# Tuning a minibinder against a Streptomyces subtilisin inhibitor domain-containing protein

The starting design is an 86-residue minibinder that lays its first helix across the strands of its target, a subtilisin inhibitor domain-containing protein from Streptomyces, and runs its third strand beside the target's N-terminal segment.

Target sequence: MRFGSPHVGSGMNEKLETSGNKPYRLDLVCDSTDVRKVTVSLTREASKKEVDVTCAGTARKPPVRINFPAGPPVTMTVAPASGAPLGLVVWELKTLDPTNVQGCADEIVGC

Starting design: QNPFADSDALKNFRIVIRERGRERTLRVRIATLMEAMVILNRRLGLTIGPDKSYDPKNRSVSFKLKRDDGTGTMDAVMTFLGDAAN

Modelled complex:
């Protein structure tokens, strides 16, 4: 299990190893009153998807959830927000039981 | 059951933070690890690194923390204490 809470002002560039035999879910929250949203870029081989995460100032808002199959690593990037704003991009990568996977509308990776 | 698995149910956790032999304890009533990450930053100015280990026998997660001002690194253990039912 992997997770992190980088600052929105620093951005992030993480390589997510996703080579297991179960699907993965990436959960994203933006906790900031200075920034209204962050754009998270997910790249796997030639496929790329951008996801907007609205910043709500609390982790109690439901996270943005992105499901994808096991496969080549996913690179997750967020550009540093200018002006040294306060706030966090909070993320967690977990495996799922295949019987519980719902909703694979996002096209960077299949379910 | 893994108390760190995805759930909306509130649970009681203890977070013990150790820096250079000093120890402090935070008790939190939260549903998710993501809430813990926010609380650690908002109250203590700490961020969590990606390296972590789960101990299923003790129902705890160990991880590194660092101070936002770059002045230190800490070890943390977050332990499930029980459901916060009622």
């Amino acid at each position: 299990m992997r997770f992190g809470s980088p600052h929105v002002g620093s951005g992030m560039n993480e390589k997510l190893e996703t080579s297991g035999n179960k699907p993965y879910r990436l959960d994203l929250v933006c906790d900031s009153t200075d920034v209204r949203k962050v754009t998270v870029s997910l790249t796997r081989e030639a496929s790329k998807k951008e996801v907007d995460v609205t910043c709500a100032g609390t982790a109690r808002k439901p996270p943005v959830r992105i499901n994808f199959p096991a496969g080549p690593p996913v690179t997750m990037t967020v550009a540093p927000a200018s002006g040294a704003p306060l706030g966090l991009v909070v993320w967690e990568l977990k495996t799922l039981d295949p019987t519980n996977v719902q909703g694979c509308a996002d096209e960077i990776v299949g379910c | 059951q893994n108390p760190f698995a995805d759930s909306d149910a509130l649970k009681n956790f203890r977070i013990v933070i150790r820096e250079r032999g000093r120890e402090r304890t935070l008790r939190v009533r939260i549903a998710t690890l993501m809430e813990a990450m926010v609380i650690l930053n908002r109250r203590l100015g700490l961020t969590i690194g990606p390296d972590k280990s789960y101990d299923p026998k003790n129902r705890s997660v160990s991880f590194k923390l660092k101070r936002d001002d770059g002045t230190g690194t800490m070890d943390a253990v977050m332990t499930f204490l029980g459901d916060a039912a009622n």

On the binder's helix, L33, M34 and M37 cover a largely nonpolar surface that includes target F3, V29, V90 and W91. Binder I48, K52 and F63 also gather around target F3. Salt bridges link binder E35 to target R60, binder R42 to target D31, and binder D6 to target R25 and R65.

All structures here are predictions, and each effect on binding is computed from them rather than measured. Mutations always refer to the binder, and each mutant is built on and compared with the parent sequence, the best design up to that point.

## 1. D68L

What happens when D68L puts a nonpolar side chain in a binder loop?

Result: Computed binding goes down, and D68 stays. The aspartate lies against target H7 and hydrogen-bonds to it, a bond that leucine's side chain cannot make. That loss is a plausible cause, but the mutant cannot be placed reliably on the target, so its contacts are unknown.

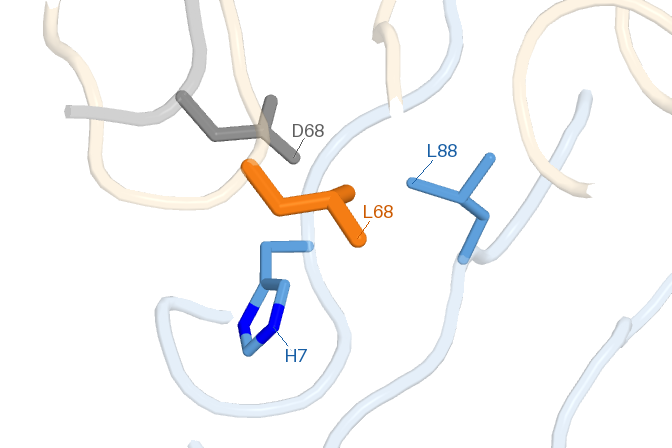
D68L near target H7 and L88, with the old side chain in gray, the new one in orange and target residues in blue. Dashes in these pictures mark polar contacts in a single prediction; a bond that most other predictions lack is treated as absent in the text.

## 2. V38Y

How does an aromatic ring fare in the binder's first helix, as V38Y?

Result: The mutant ranks far worse and is dropped. Valine sits against target D31 and A59, while the tyrosine version yields no trustworthy arrangement of the complex. The ring may simply be too large for this site.

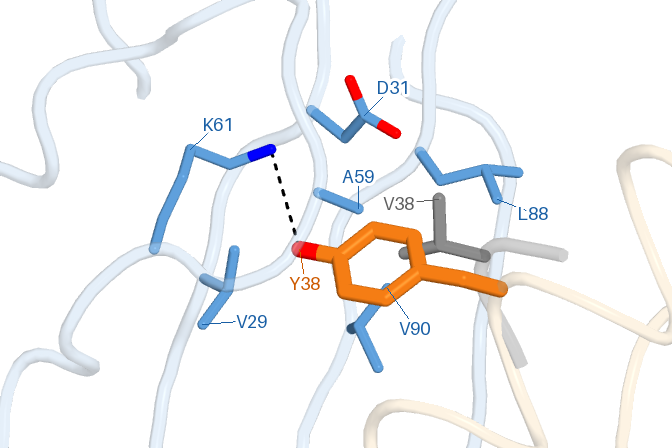
V38Y with target V29, D31, A59, K61, L88 and V90.

## 3. N41H

What does N41H do, one turn further along the helix?

Result: It scores below the parent sequence, so N41 remains. Asparagine rests on target L88. Histidine is also polar but bulkier, and perhaps fits less well, although the predicted complex is too uncertain to show this.

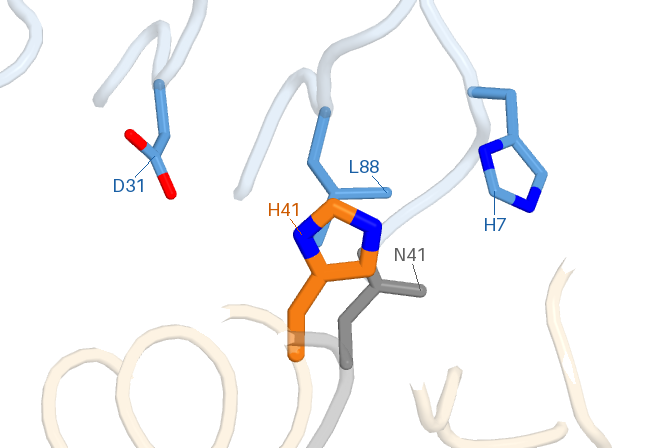
N41H beside target H7, D31 and L88.

## 4. N41V

What if the same position becomes small and nonpolar, with N41V?

Result: Computed binding drops steeply, and N41 is again retained. Valine might seem a natural partner for target L88, yet no dependable binding geometry emerges. Together with the histidine mutant, this suggests that asparagine's particular shape and polarity matter. Valine's branching also tends to suit helices poorly.

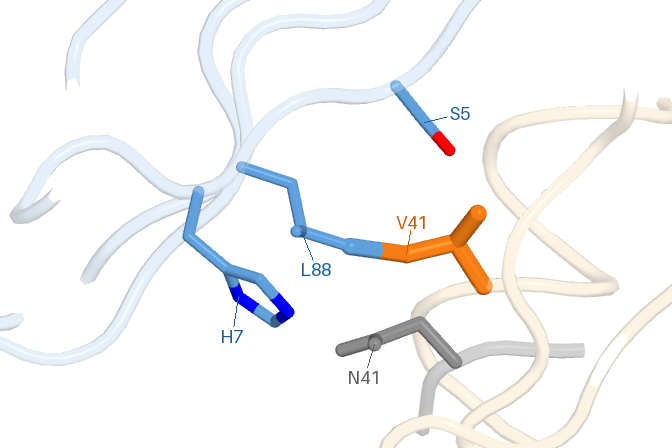
N41V with target S5, H7 and L88.

## 5. I48V

What follows when I48V trims a methyl group from the binder's third strand?

Result: Computed binding goes up, and I48V joins the parent sequence. Isoleucine contacts target F3 and makes a backbone hydrogen bond to target S5. Valine keeps these, reaches target G4 and adds a backbone-to-backbone hydrogen bond with S5. The smaller side chain probably lets the strands pair more closely. Elsewhere, binder M34 gains contact with target P63, and binder P50 with target E14.

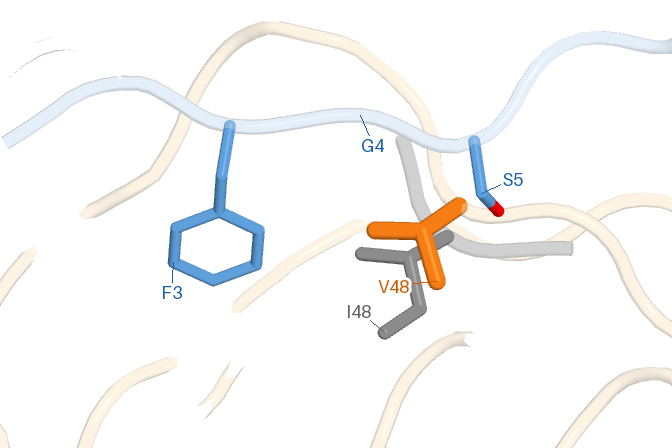
I48V alongside target F3, G4 and S5.

## 6. V38I/V61I

What is the effect of enlarging two valines at once, with V38I/V61I?

Result: The pair ranks better, and both mutations are carried forward. In the current parent sequence, V38 only grazes target D31, R60, L88 and V90, whereas I38 settles against D31. On the binder's fifth strand, V61 contacts target M1 and F3, but I61 has no consistent partner here. A snugger fit at position 38 could explain the gain, though neither mutation is tested alone.

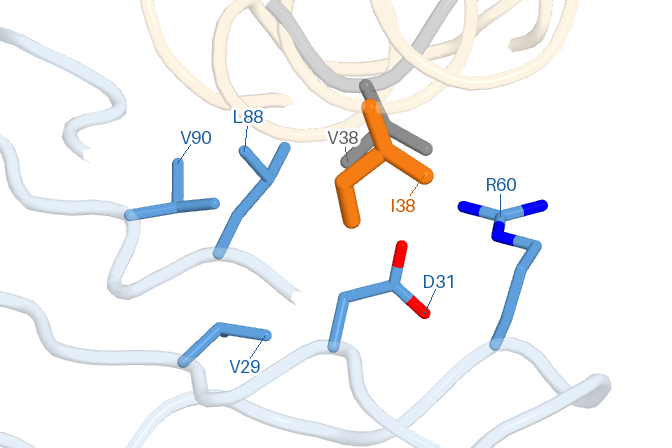
V38I among target V29, D31, R60, L88 and V90.

## 7. M37D

How does the interface respond to a charge in the helix, from M37D?

Result: This is computed to be strongly unfavorable, and M37 is kept. Methionine spans target F3, G4, S5 and V90, while aspartate only brushes V90. Binder L33 and V48 also lose target F3, although binder I38 gains target V90. A short, charged group is probably a poor substitute for a long nonpolar one on this surface.

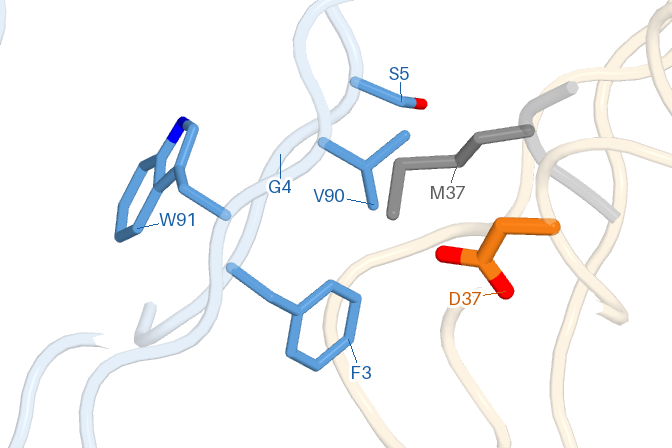
M37D with target F3, G4, S5, V90 and W91.

## 8. E35R/R42K

What comes of E35R/R42K, which reverses one charge on the helix and conserves another?

Result: Computed binding is about the same, and neither mutation is adopted. R35 gives up glutamate's salt bridge to target R60 and merely skims target A59. K42 keeps the bridge to target D31 but loses arginine's hydrogen bond to the backbone of target G57.

Contacts also shift near the binder's N-terminus, where F4, A5 and S7 engage target M1, K94 and R25, respectively. Binder D6 loses its bridge to target R25 but escapes the like charges of target D27 and E92. These gains and losses may cancel.

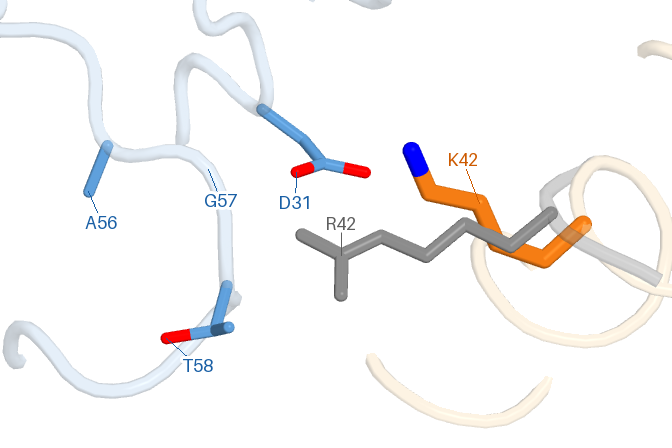
R42K near target D31, A56, G57 and T58.

## 9. V48I/P50V

Where does V48I/P50V rank, restoring isoleucine in the strand and replacing a nearby loop proline?

Result: It scores far below the parent sequence and is discarded. I48 still meets target F3 and S5, but the backbone-to-backbone hydrogen bond with S5 disappears. V50 contacts target W91 as proline does, and binder K52 gains a hydrogen bond to the backbone of target R2. Mutant 5 points to poorer strand pairing as part of the cause, but P50V may contribute too.

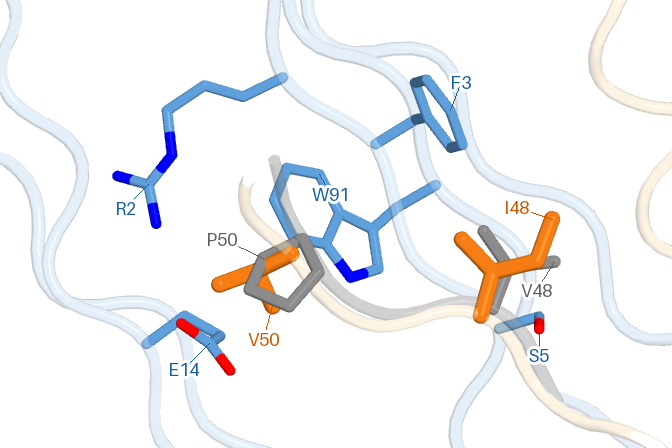
V48I/P50V with target R2, F3, S5, E14 and W91.

## 10. R42Y/D68E

What happens when R42Y/D68E combines an aromatic helix residue with a longer acidic loop residue?

Result: Computed binding falls sharply, so the parent sequence stands. Tyrosine finds no lasting contact, giving up arginine's salt bridge to target D31 and its hydrogen bond to the backbone of target G57. E68 lies against target H7, as D68 does. The lost charge pair is the likelier cause, though the two mutations are not separated.

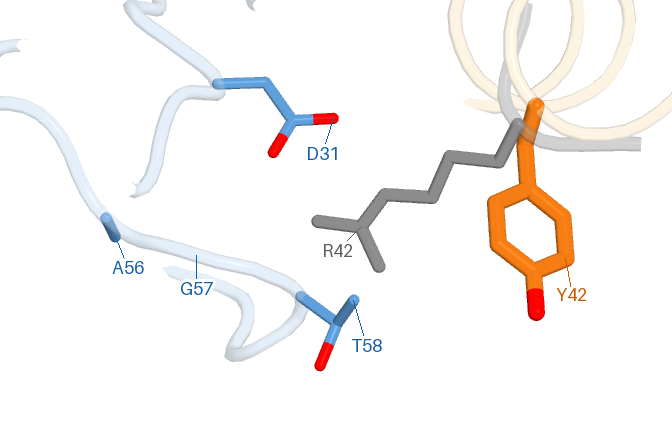
R42Y near target D31, A56, G57 and T58.

## 11. P50Y

How does P50Y, a large ring in place of the loop proline, compare?

Result: The ranking hardly moves, and P50 stays. Proline leans on target W91, whereas tyrosine makes only a glancing contact with target R2. Binder I38 picks up target V90. Either this compensates, or the W91 contact is worth little.

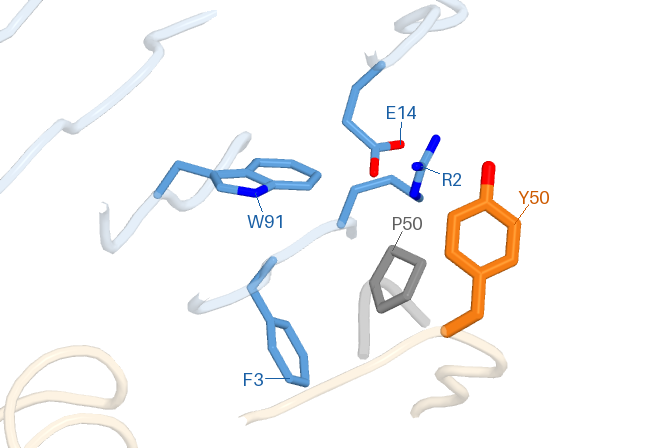
P50Y with target R2, F3, E14 and W91.

## 12. L33F

What does L33F do by placing an aromatic ring next to target F3?

Result: The mutant ranks worse and is set aside. Leucine touches both target F3 and E92, while phenylalanine retains only F3. Binder D6 is no longer close to the like charge of E92, which ought to help, so the rigid ring may fit this spot less well than leucine.

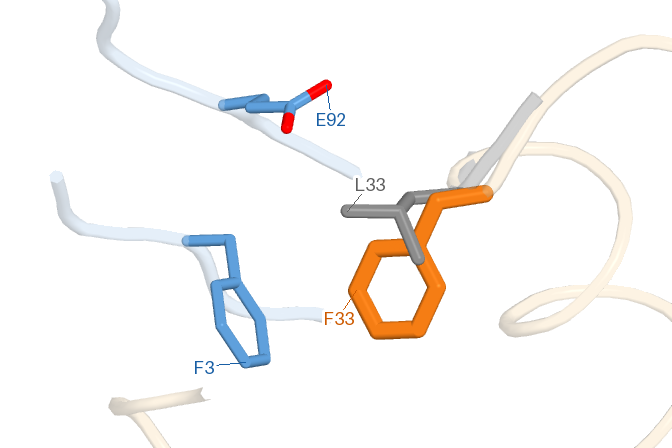
L33F beside target F3 and E92.

## 13. G49I

What if G49I gives a loop glycine a branched side chain?

Result: Computed binding is essentially unchanged, and G49 is retained. Glycine lightly touches target F3 and G4, and isoleucine only grazes F3. Binder I38 gains target V90, but the new side chain itself seems to have little to engage.

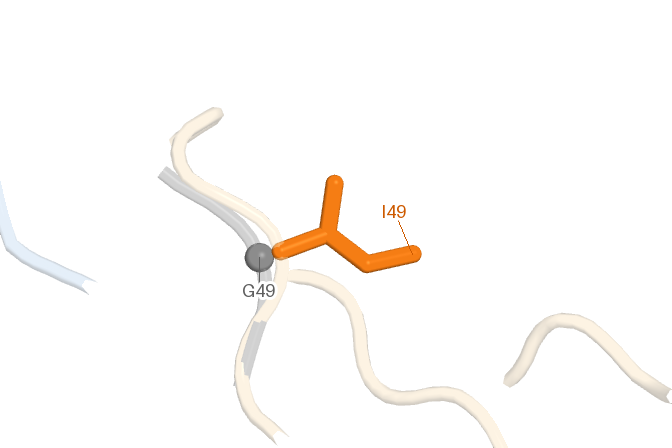
G49I, with no target residue near enough to be drawn.

## 14. M37N

How does a polar but uncharged replacement for methionine, M37N, perform?

Result: It ranks far worse, leaving M37 in place. Asparagine keeps contact with target F3, S5 and V90 and even hydrogen-bonds to S5, but loses target G4. Binder M34 loses target P63, while binder I38 gains target V90. Read alongside M37D, this suggests that the site needs methionine's nonpolar bulk, which a new hydrogen bond does not replace.

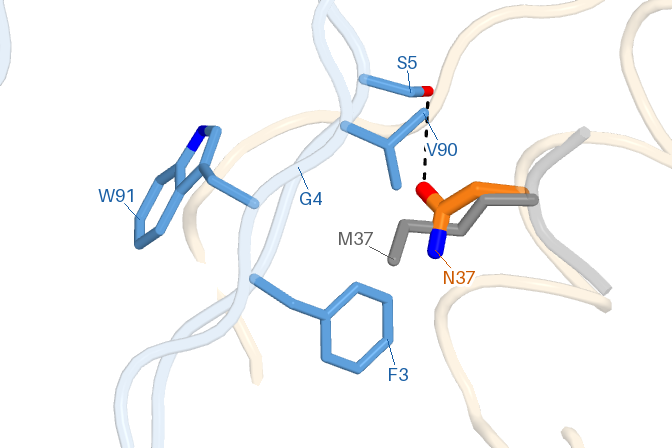
M37N with target F3, G4, S5, V90 and W91.

## 15. M34W

What happens when another helix methionine becomes tryptophan, in M34W?

Result: The mutant scores about level with the parent sequence and is not taken forward. Methionine reaches target D27, L28, V29, P63, V90 and W91. Tryptophan keeps V29 and P63 and adds target A59. Meanwhile, binder D6 gains a salt bridge to target R65 and moves clear of target E92. The broad ring and these charge shifts may offset the lost contacts.

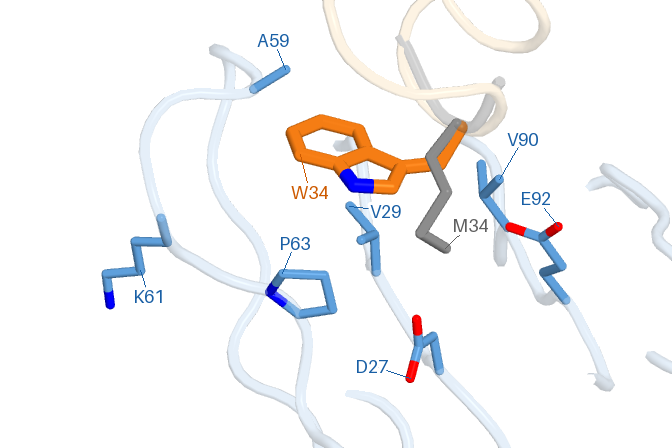
M34W among target D27, V29, A59, K61, P63, V90 and E92.

## 16. P50S

What is the effect of a small polar residue in the loop, with P50S?

Result: Computed binding holds roughly steady, and the parent sequence is unchanged. Serine lacks proline's contact with target W91 and finds no regular partner, while binder I61 gains target M1. As with P50Y, the W91 contact appears dispensable.

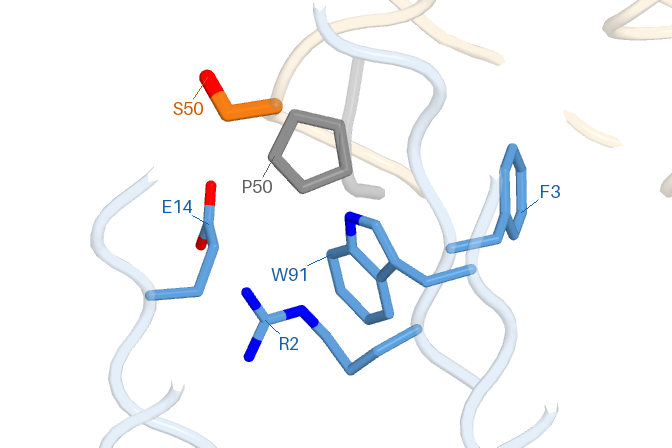
P50S with target R2, F3, E14 and W91.

## 17. K52N

How does K52N fare, exchanging a loop lysine for a shorter, neutral amide?

Result: It is computed to be strongly favorable and enters the parent sequence. Lysine rests against target F3, and asparagine preserves that contact while adding a hydrogen bond to the F3 backbone. The backbone of binder P50 now hydrogen-bonds to target R2, and binder I61 meets target M1. The short amide likely helps fasten the loop to the target's N-terminal strand.

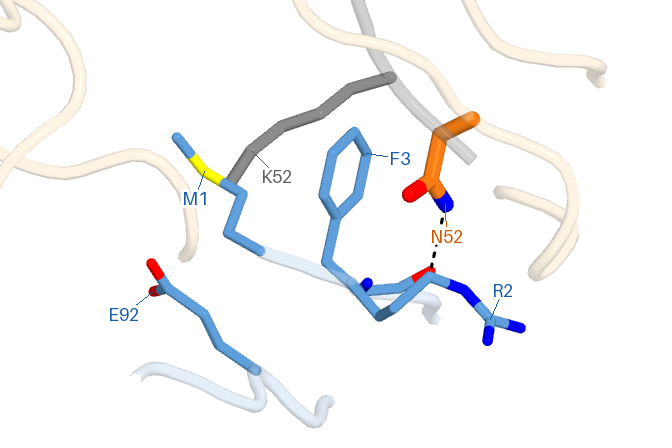
K52N beside target M1, R2, F3 and E92.

## 18. L33R

What comes of L33R, which puts a positive charge near target E92?

Result: Computed binding declines, so L33 is kept. Arginine retains target F3, adds target M1 and turns leucine's contact with E92 into a salt bridge. Binder M34 loses target P63, and binder D6 moves away from target D27. These contacts do not readily explain the decline, but together with L33F it hints at a preference for a compact aliphatic side chain.

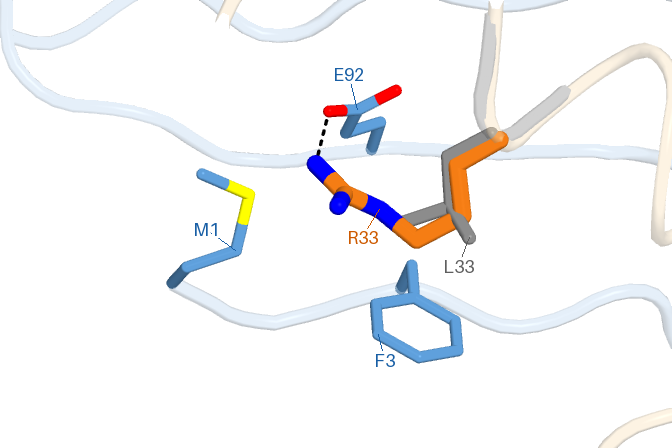
L33R with target M1, F3 and E92.

## What this target wants from a binder

The best design overall is mutant 17, which carries V38I/I48V/K52N/V61I. It ranks far better than the starting design, and its interface is predicted with confidence.

Final design: QNPFADSDALKNFRIVIRERGRERTLRVRIATLMEAMIILNRRLGLTVGPDNSYDPKNRSISFKLKRDDGTGTMDAVMTFLGDAAN

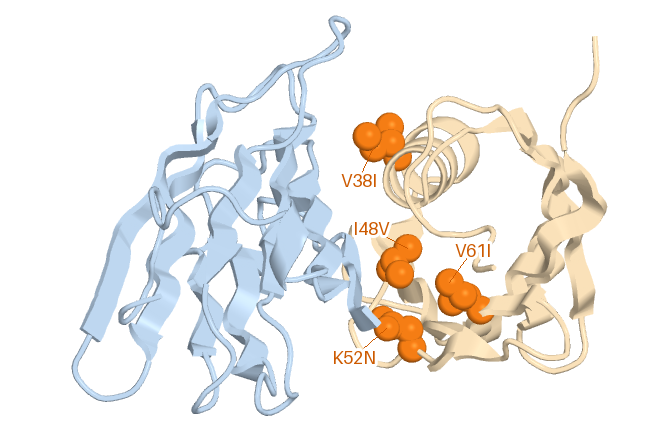
The whole final complex, with the target in pale blue, the binder in pale orange and the side chains that differ from the start as orange spheres.

The predictions favor a binder that hydrogen-bonds to the backbone of the target's N-terminal strand. On the binder, that means a small valine at 48, paired with target S5, and an asparagine at 52, bonded to target F3. They also favor nonpolar cover around target F3 and V90, with a long, flexible methionine at binder position 37 and a leucine at 33.

Further along the binder's helix, the preferred residues are asparagine at 41, against target L88, and probably a positive side chain at 42, facing target D31. Isoleucines at binder positions 38 and 61 are favored as a pair. Binder positions 34, 49 and 50 tolerate the single mutations tried, without benefit.

The predictions argue against short polar or acidic residues at binder position 37, tyrosine at 38, histidine or valine at 41, phenylalanine or arginine at 33, and leucine at 68, where aspartate lies against target H7. At positions 33 and 37, they favor a well-fitting nonpolar side chain even over one that adds a salt bridge or hydrogen bond.